# Substitutions at the interface of a nanobody and a MIP18 family-like protein

The target is a MIP18 family-like domain-containing protein from Candidatus Woykebacteria: MTTAVTDTHVQRAISELQAVITERYPTATFDVTAGEDEPTAIHLRTTVDLDDPDEVLDLVIDRVLAFQVEQGIPVHVIPLRTPKRLAQLLKQTSAQQTPAALIGVDVQ

The starting binder is a nanobody (VHH): EVQLVESGGGLVQAGGSLGLSCSASGLTISSYMMGWYRQAPGKQREFVARIRLSGGPRYADTVKGRFTISRDNAKNTVYLQMNSLKPEDTAVYYCSSFSPYTGIYWGQGTLVTVSS

The site is a largely helical surface on which target L57, I61, L65 and V69 form a hydrophobic strip beside the acidic D54, D58 and D62. The nanobody covers the strip with M33 of CDR1, with F98, P100 and I104 of CDR3, and with framework Y37, R45 and W106, while CDR2 faces the aspartates. Numbering is sequential along each chain and follows no antibody scheme.

None of these nanobodies has been made or assayed; all structures and outcomes are predictions. Each trial is compared with the parent sequence, the best design up to that point.

## Trial 1: F98W

F98W, in CDR3, scores about level with the parent sequence and is not kept. Tryptophan retains the phenylalanine's contacts with target I61 and L65 and extends to L57. Elsewhere, binder R52 meets target D58 and binder R45 leaves target V69, with no net benefit.

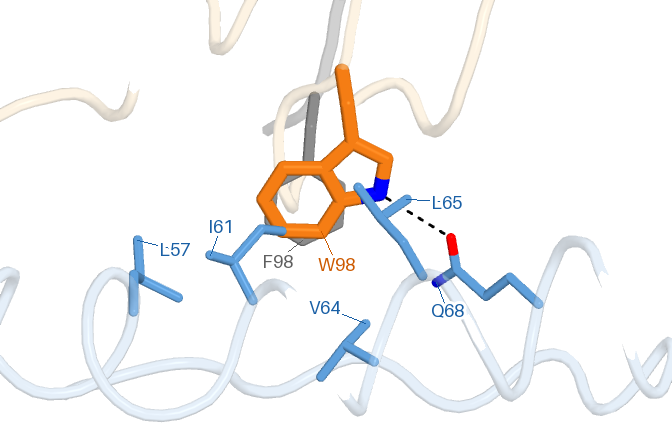
F98W, with the old side chain gray, the new one orange, and target L57, I61, V64, L65 and Q68 blue. Each close-up shows one of several predicted models, with close polar atoms joined by dashes; the discussion ignores those that don't recur across predictions.

## Trial 2: Y101V

With Y101V in CDR3, the design scores below the parent sequence. The tyrosine has no stable contact with the target, and the variant cannot be placed reliably, so the contacts do not explain the loss.

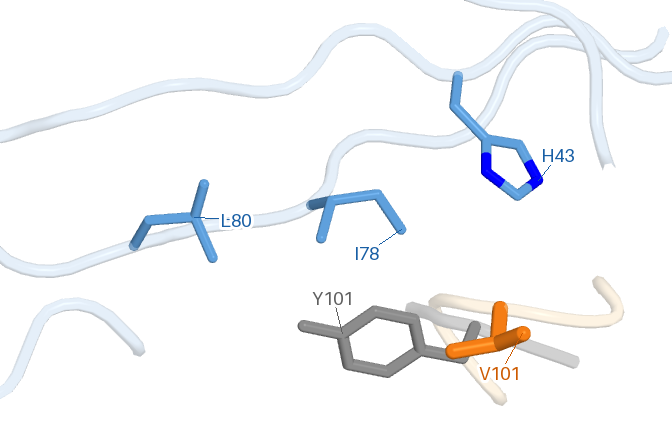
Y101V, overlaid on the parent's pose, with target H43, I78 and L80.

## Trial 3: L53R/S54G

The CDR2 pair L53R/S54G scores about the same as the parent sequence. Binder R53 forms a salt bridge with target D54, but both positions give up their hydrogen bonds to target D58. The nanobody shifts, gaining salt bridges to target D52 and D58 while losing some packing against I61 and V69. These changes may offset each other.

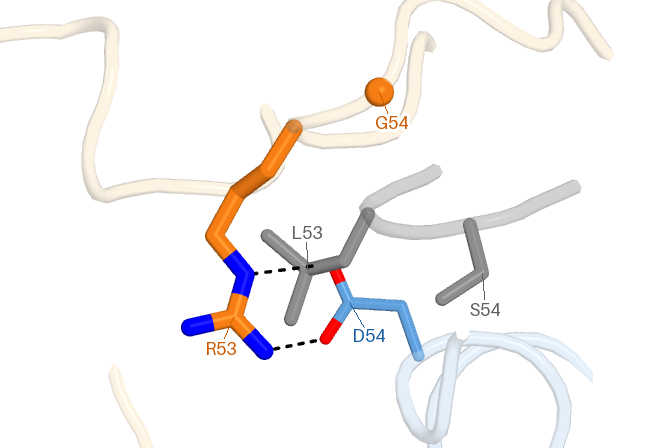
L53R/S54G near target D54, with the parent overlaid on the new pose.

## Trial 4: R50H

R50H, in CDR2, scores on a par with the parent sequence. The arginine lies against target I61 and L65 and pairs with the charge of D62. Histidine is shorter and mostly neutral, and the variant's placement is too uncertain to show how it compensates.

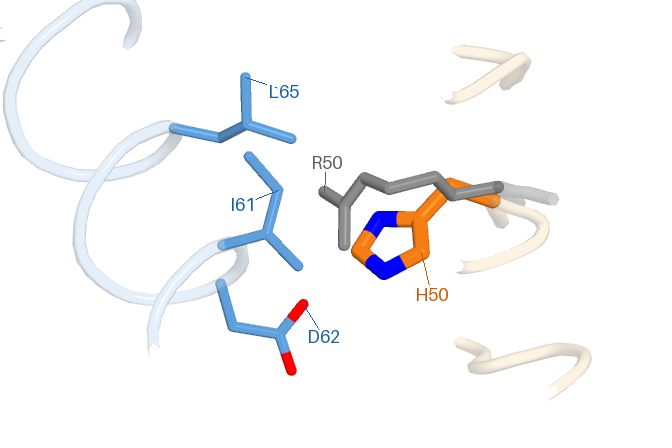
R50H beside target I61, D62 and L65.

## Trial 5: S54A/R58H

Together, S54A/R58H score neither above nor below the parent sequence. Alanine loses the serine's hydrogen bonds to target D58, and histidine loses the salt bridge to target D62. In a shifted pose, binder R50 pairs with target D58 and binder P100 makes a backbone hydrogen bond to target H76, perhaps making up the difference.

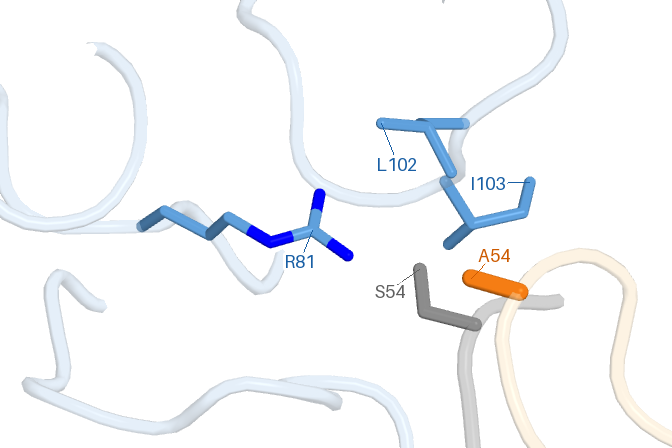
S54A with target R81, L102 and I103, the parent overlaid on the new pose.

## Trial 6: R50M/Y101V

R50M/Y101V scores below the parent sequence. Methionine cannot reproduce the arginine's salt bridge to target D62, but the variant has no dependable structure to inspect. Since Y101V is unfavorable alone, the loss cannot be assigned to R50M.

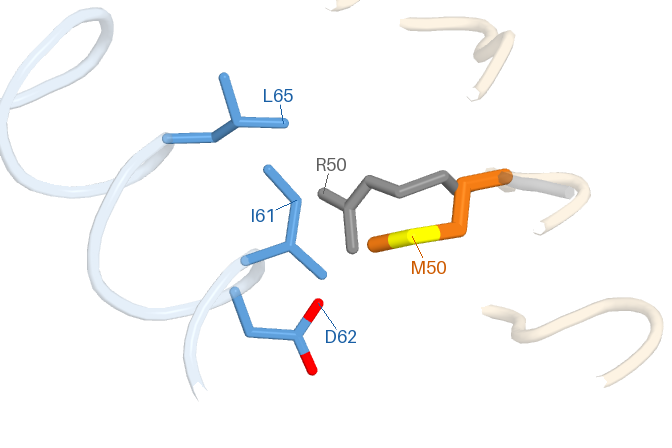
R50M, overlaid on the parent's pose, with target I61, D62 and L65.

## Trial 7: R50K

The R50K variant scores below the parent sequence. Lysine preserves the charge that faces target D62, though its own contacts are unresolved. Given that histidine is tolerated, charge alone seems insufficient; a flat, nitrogen-bearing group, common to arginine and histidine, may matter.

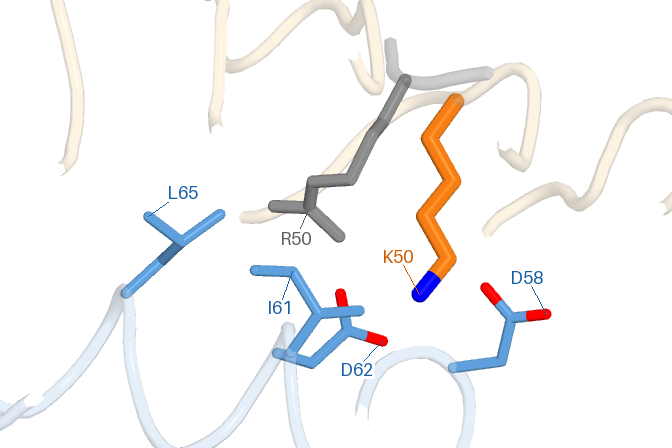
R50K with target D58, I61, D62 and L65.

## Trial 8: P100Y

P100Y, in CDR3, scores much as the parent sequence does. Proline rests against target L57 and P79. Tyrosine brings a larger ring and a freer backbone, but where it settles is uncertain, leaving the tolerance unexplained.

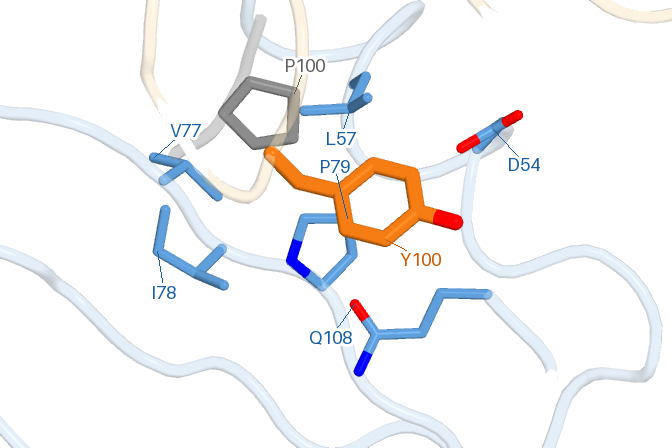
P100Y among target D54, L57, V77, I78 and P79.

## Trial 9: R58V

With R58V, the design scores level with the parent sequence. Valine makes no lasting contact, so the arginine's salt bridge to target D62 disappears, and some framework packing against target V69 goes too. That bridge appears dispensable, possibly because binder R50 serves the same aspartate.

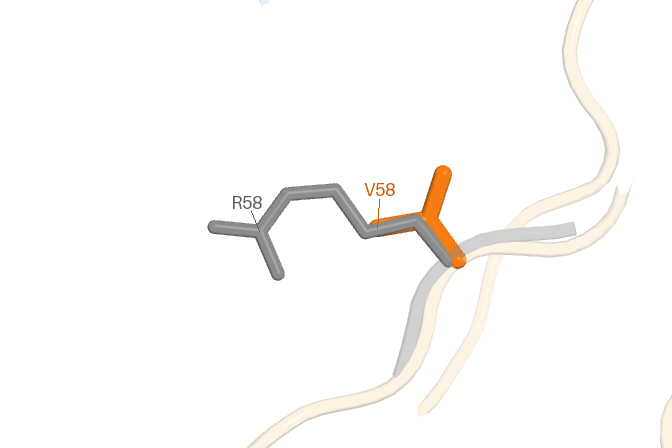
R58V, with the parent overlaid on the new pose and no target residue near enough to draw.

## Trial 10: T102N

T102N scores about even with the parent sequence. This CDR3 threonine has no consistent partner on the target, and the variant's pose is uncertain. An exchange of small polar residues at the periphery plausibly matters little.

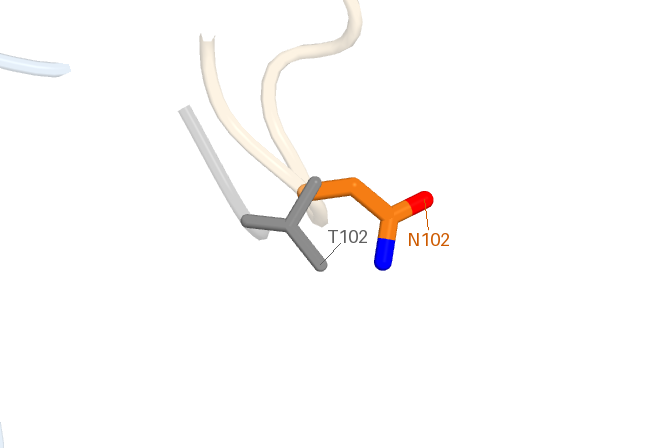
T102N, with no target residue close enough to show.

## Trial 11: I104R

I104R, in CDR3, scores below the parent sequence. Isoleucine sits against target L65 on the hydrophobic strip. The variant cannot be positioned with confidence, but a likely cost is the replacement of nonpolar packing by a charge that prefers water.

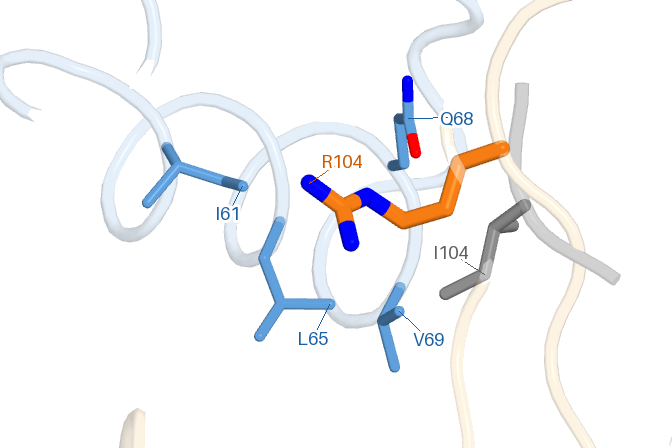
I104R beside target I61, L65, Q68 and V69.

## Trial 12: S54Y/G55R

The pair S54Y/G55R scores roughly equal to the parent sequence. Tyrosine keeps the backbone hydrogen bond to target D58, trades the side-chain bond for one to target D52, and lies across the acidic patch. Binder R55 only grazes target E55 and D58. The broader contact brings no evident advantage.

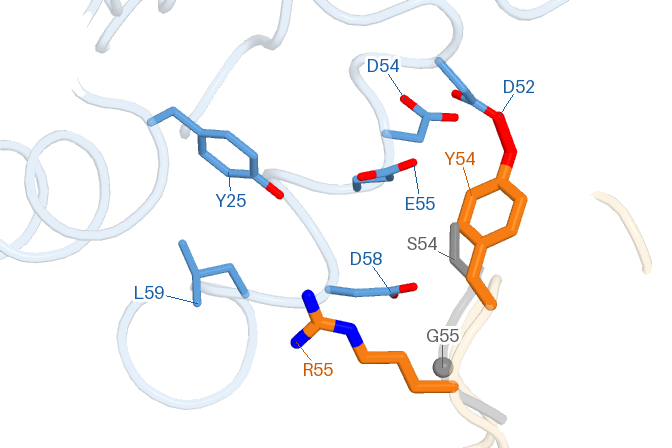
S54Y/G55R with target D52, D54, E55 and D58.

## Trial 13: R50Q

With R50Q, the nanobody scores below the parent sequence, which is still the starting design. Glutamine can donate hydrogen bonds but cannot form the salt bridge to target D62, and it may cover target I61 and L65 less well than arginine or a histidine ring. No reliable pose is available to check this.

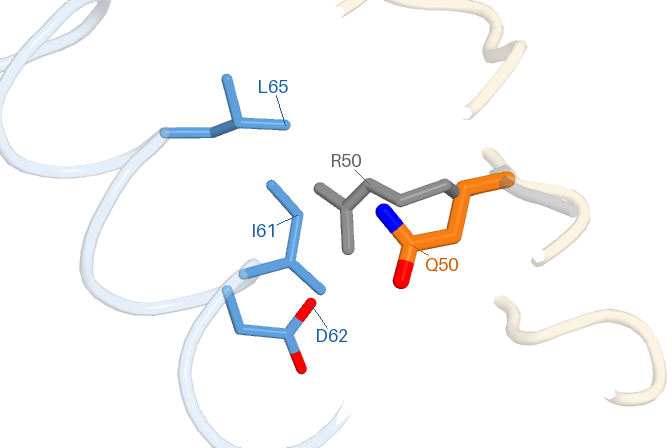
R50Q, overlaid on the parent's pose, with target I61, D62 and L65.

## Trial 14: F98Y/G103N

The CDR3 pair F98Y/G103N scores above the parent sequence and replaces it. Tyrosine preserves the ring's packing against target I61 and L65 and adds packing and a hydrogen bond with target H76. Binder N103 only brushes target E38 and H76, while binder S54 loses a hydrogen bond to target D58. The new hydroxyl, which finds a polar partner at the strip's edge, is a plausible cause, but neither substitution is tested alone.

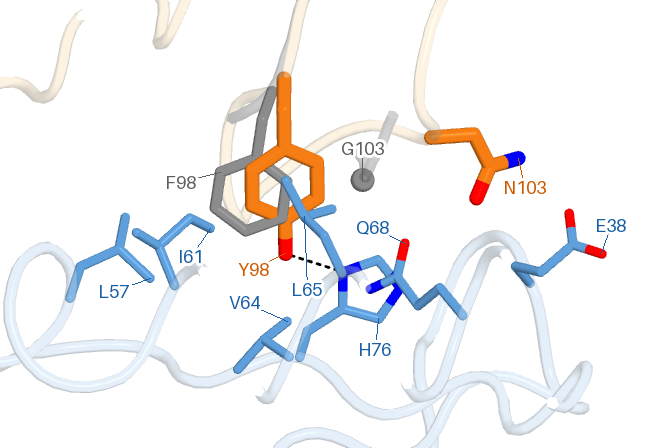
F98Y/G103N with target E38, I61, L65, Q68 and H76.

## Trial 15: M33Y

M33Y, in CDR1, scores far above the parent sequence and is carried forward with F98Y/G103N. Methionine offers only packing, against target L57, D58 and I61. Tyrosine still covers L57 and I61, and it hydrogen-bonds to both the backbone and the side chain of target D58. The position lies where the strip meets the acidic patch, which probably explains why a ring with a polar tip suits it.

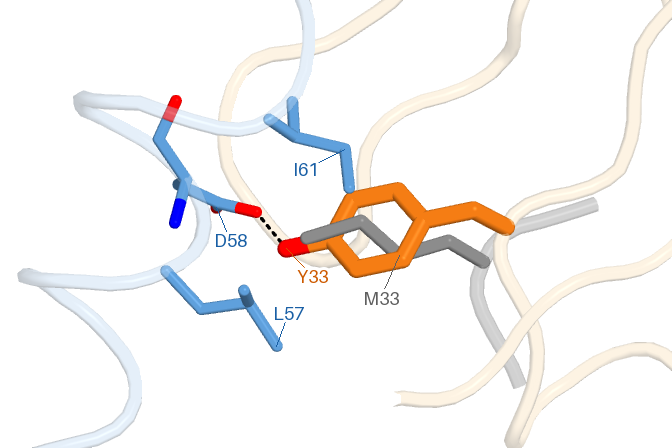
M33Y beside target L57, D58 and I61.

## Trial 16: Y33G

The Y33G variant scores far below the new parent sequence. Glycine has no side chain to cover target L57 and I61 or reach D58, and it may also loosen CDR1. Although the pose is uncertain, the result supports a central role for the tyrosine.

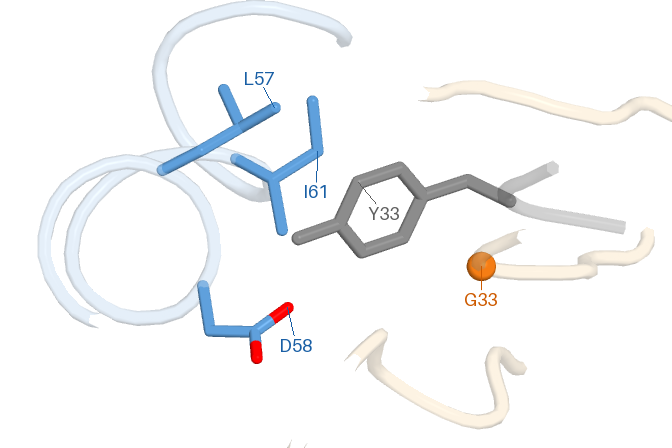
Y33G beside target L57, D58 and I61.

## Trial 17: L53H/Y98D

Combined, L53H/Y98D score far below the parent sequence. Binder D98 still touches target L65 but loses the tyrosine's packing against I61 and H76 and its hydrogen bonds to Q68 and H76. The nanobody shifts, and its positions 53 and 54 release target D58. A carboxylate on a hydrophobic strip near other acids is probably costly, although L53H may share the blame.

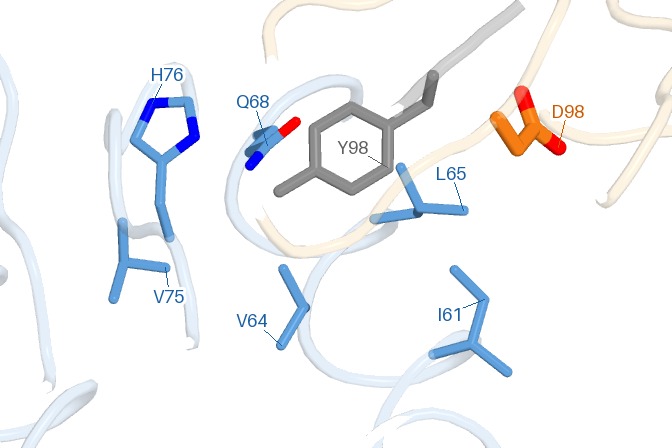
Y98D with target I61, V64, L65, Q68 and H76.

## Trial 18: R58H/T102S

R58H/T102S scores about level with the parent sequence and is not retained. Histidine replaces the salt bridge to target D62 with a hydrogen bond, while binder R52 takes up a salt bridge to that aspartate. Serine, like threonine, only skims target H76. The charge at binder position 58 again seems replaceable.

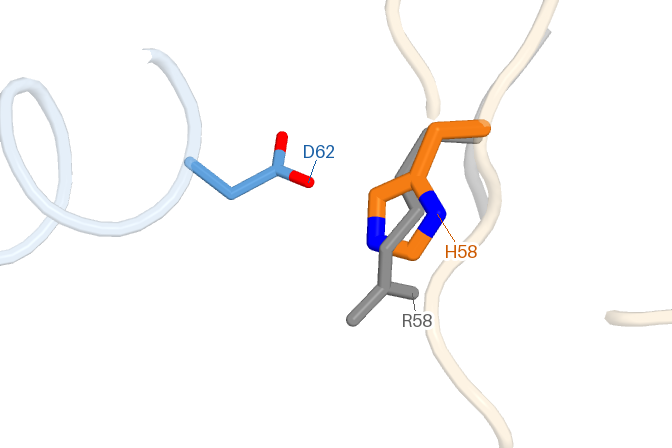
R58H facing target D62.

## Trial 19: S54R

S54R, in CDR2, scores above the parent sequence and is kept. Arginine gives up the serine's side-chain hydrogen bond to target D58 but retains the backbone one, lies along the acidic patch, and forms salt bridges with target D52 and D54. Charge complementarity is the likely reason: uncharged glycine, alanine and tyrosine bring no gain here, though each is tested with a second substitution and in an earlier parent.

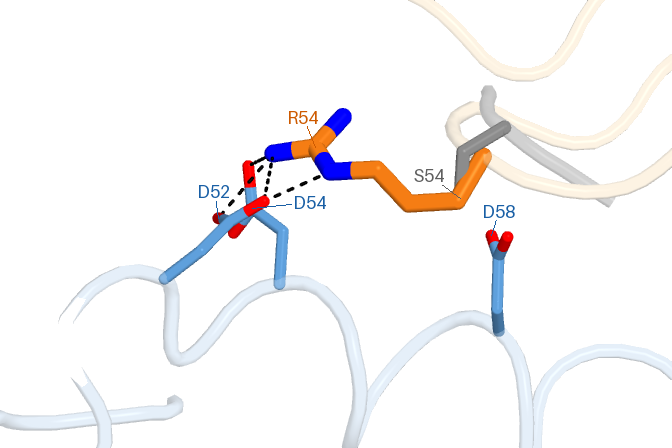
S54R with target D52, D54 and D58.

## The resulting design and what the target favors

The best design, M33Y/S54R/F98Y/G103N, scores far above the starting nanobody, and its interface is predicted with confidence: EVQLVESGGGLVQAGGSLGLSCSASGLTISSYYMGWYRQAPGKQREFVARIRLRGGPRYADTVKGRFTISRDNAKNTVYLQMNSLKPEDTAVYYCSSYSPYTNIYWGQGTLVTVSS

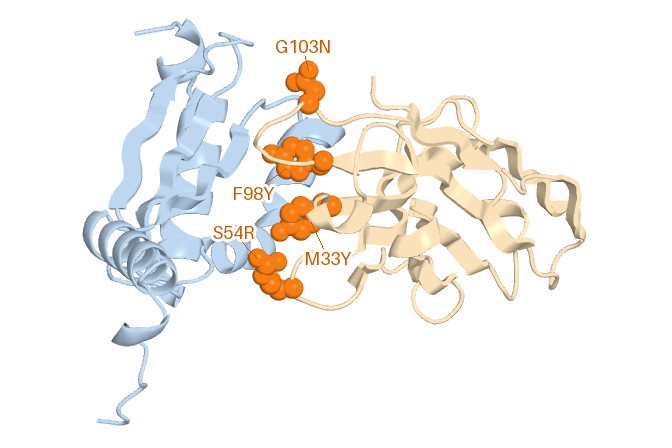
The whole final complex, with the target pale blue, the binder pale orange and the substituted side chains as orange spheres.

The predictions favor a binder that covers the hydrophobic strip and hydrogen-bonds along its edges. The clearest case is tyrosine at binder position 33, spanning target L57, I61 and D58. Tyrosine at 98, introduced together with N103, similarly covers target I61 and L65 while bonding to Q68 and H76. Binder P100, Y101 and I104 extend the nonpolar contact over target L57, I78 and L65, and framework Y37 and W106 meet target V69.

Opposite the acidic patch, the predictions favor well-placed arginines: binder R54 against target D52 and D54, and binder R50 against target D62, with CDR2 backbone hydrogen bonds to target D58. Positive charge is not rewarded everywhere. Binder R58 is replaceable, and paired substitutions that add arginine at 53 or 55 bring no gain.

The changes to avoid in the binder, by the same predictions, are removing the side chain at 33, putting lysine or glutamine at 50, reducing Y101 to valine, and placing a charge against the hydrophobic strip, as with arginine at 104 and probably aspartate at 98.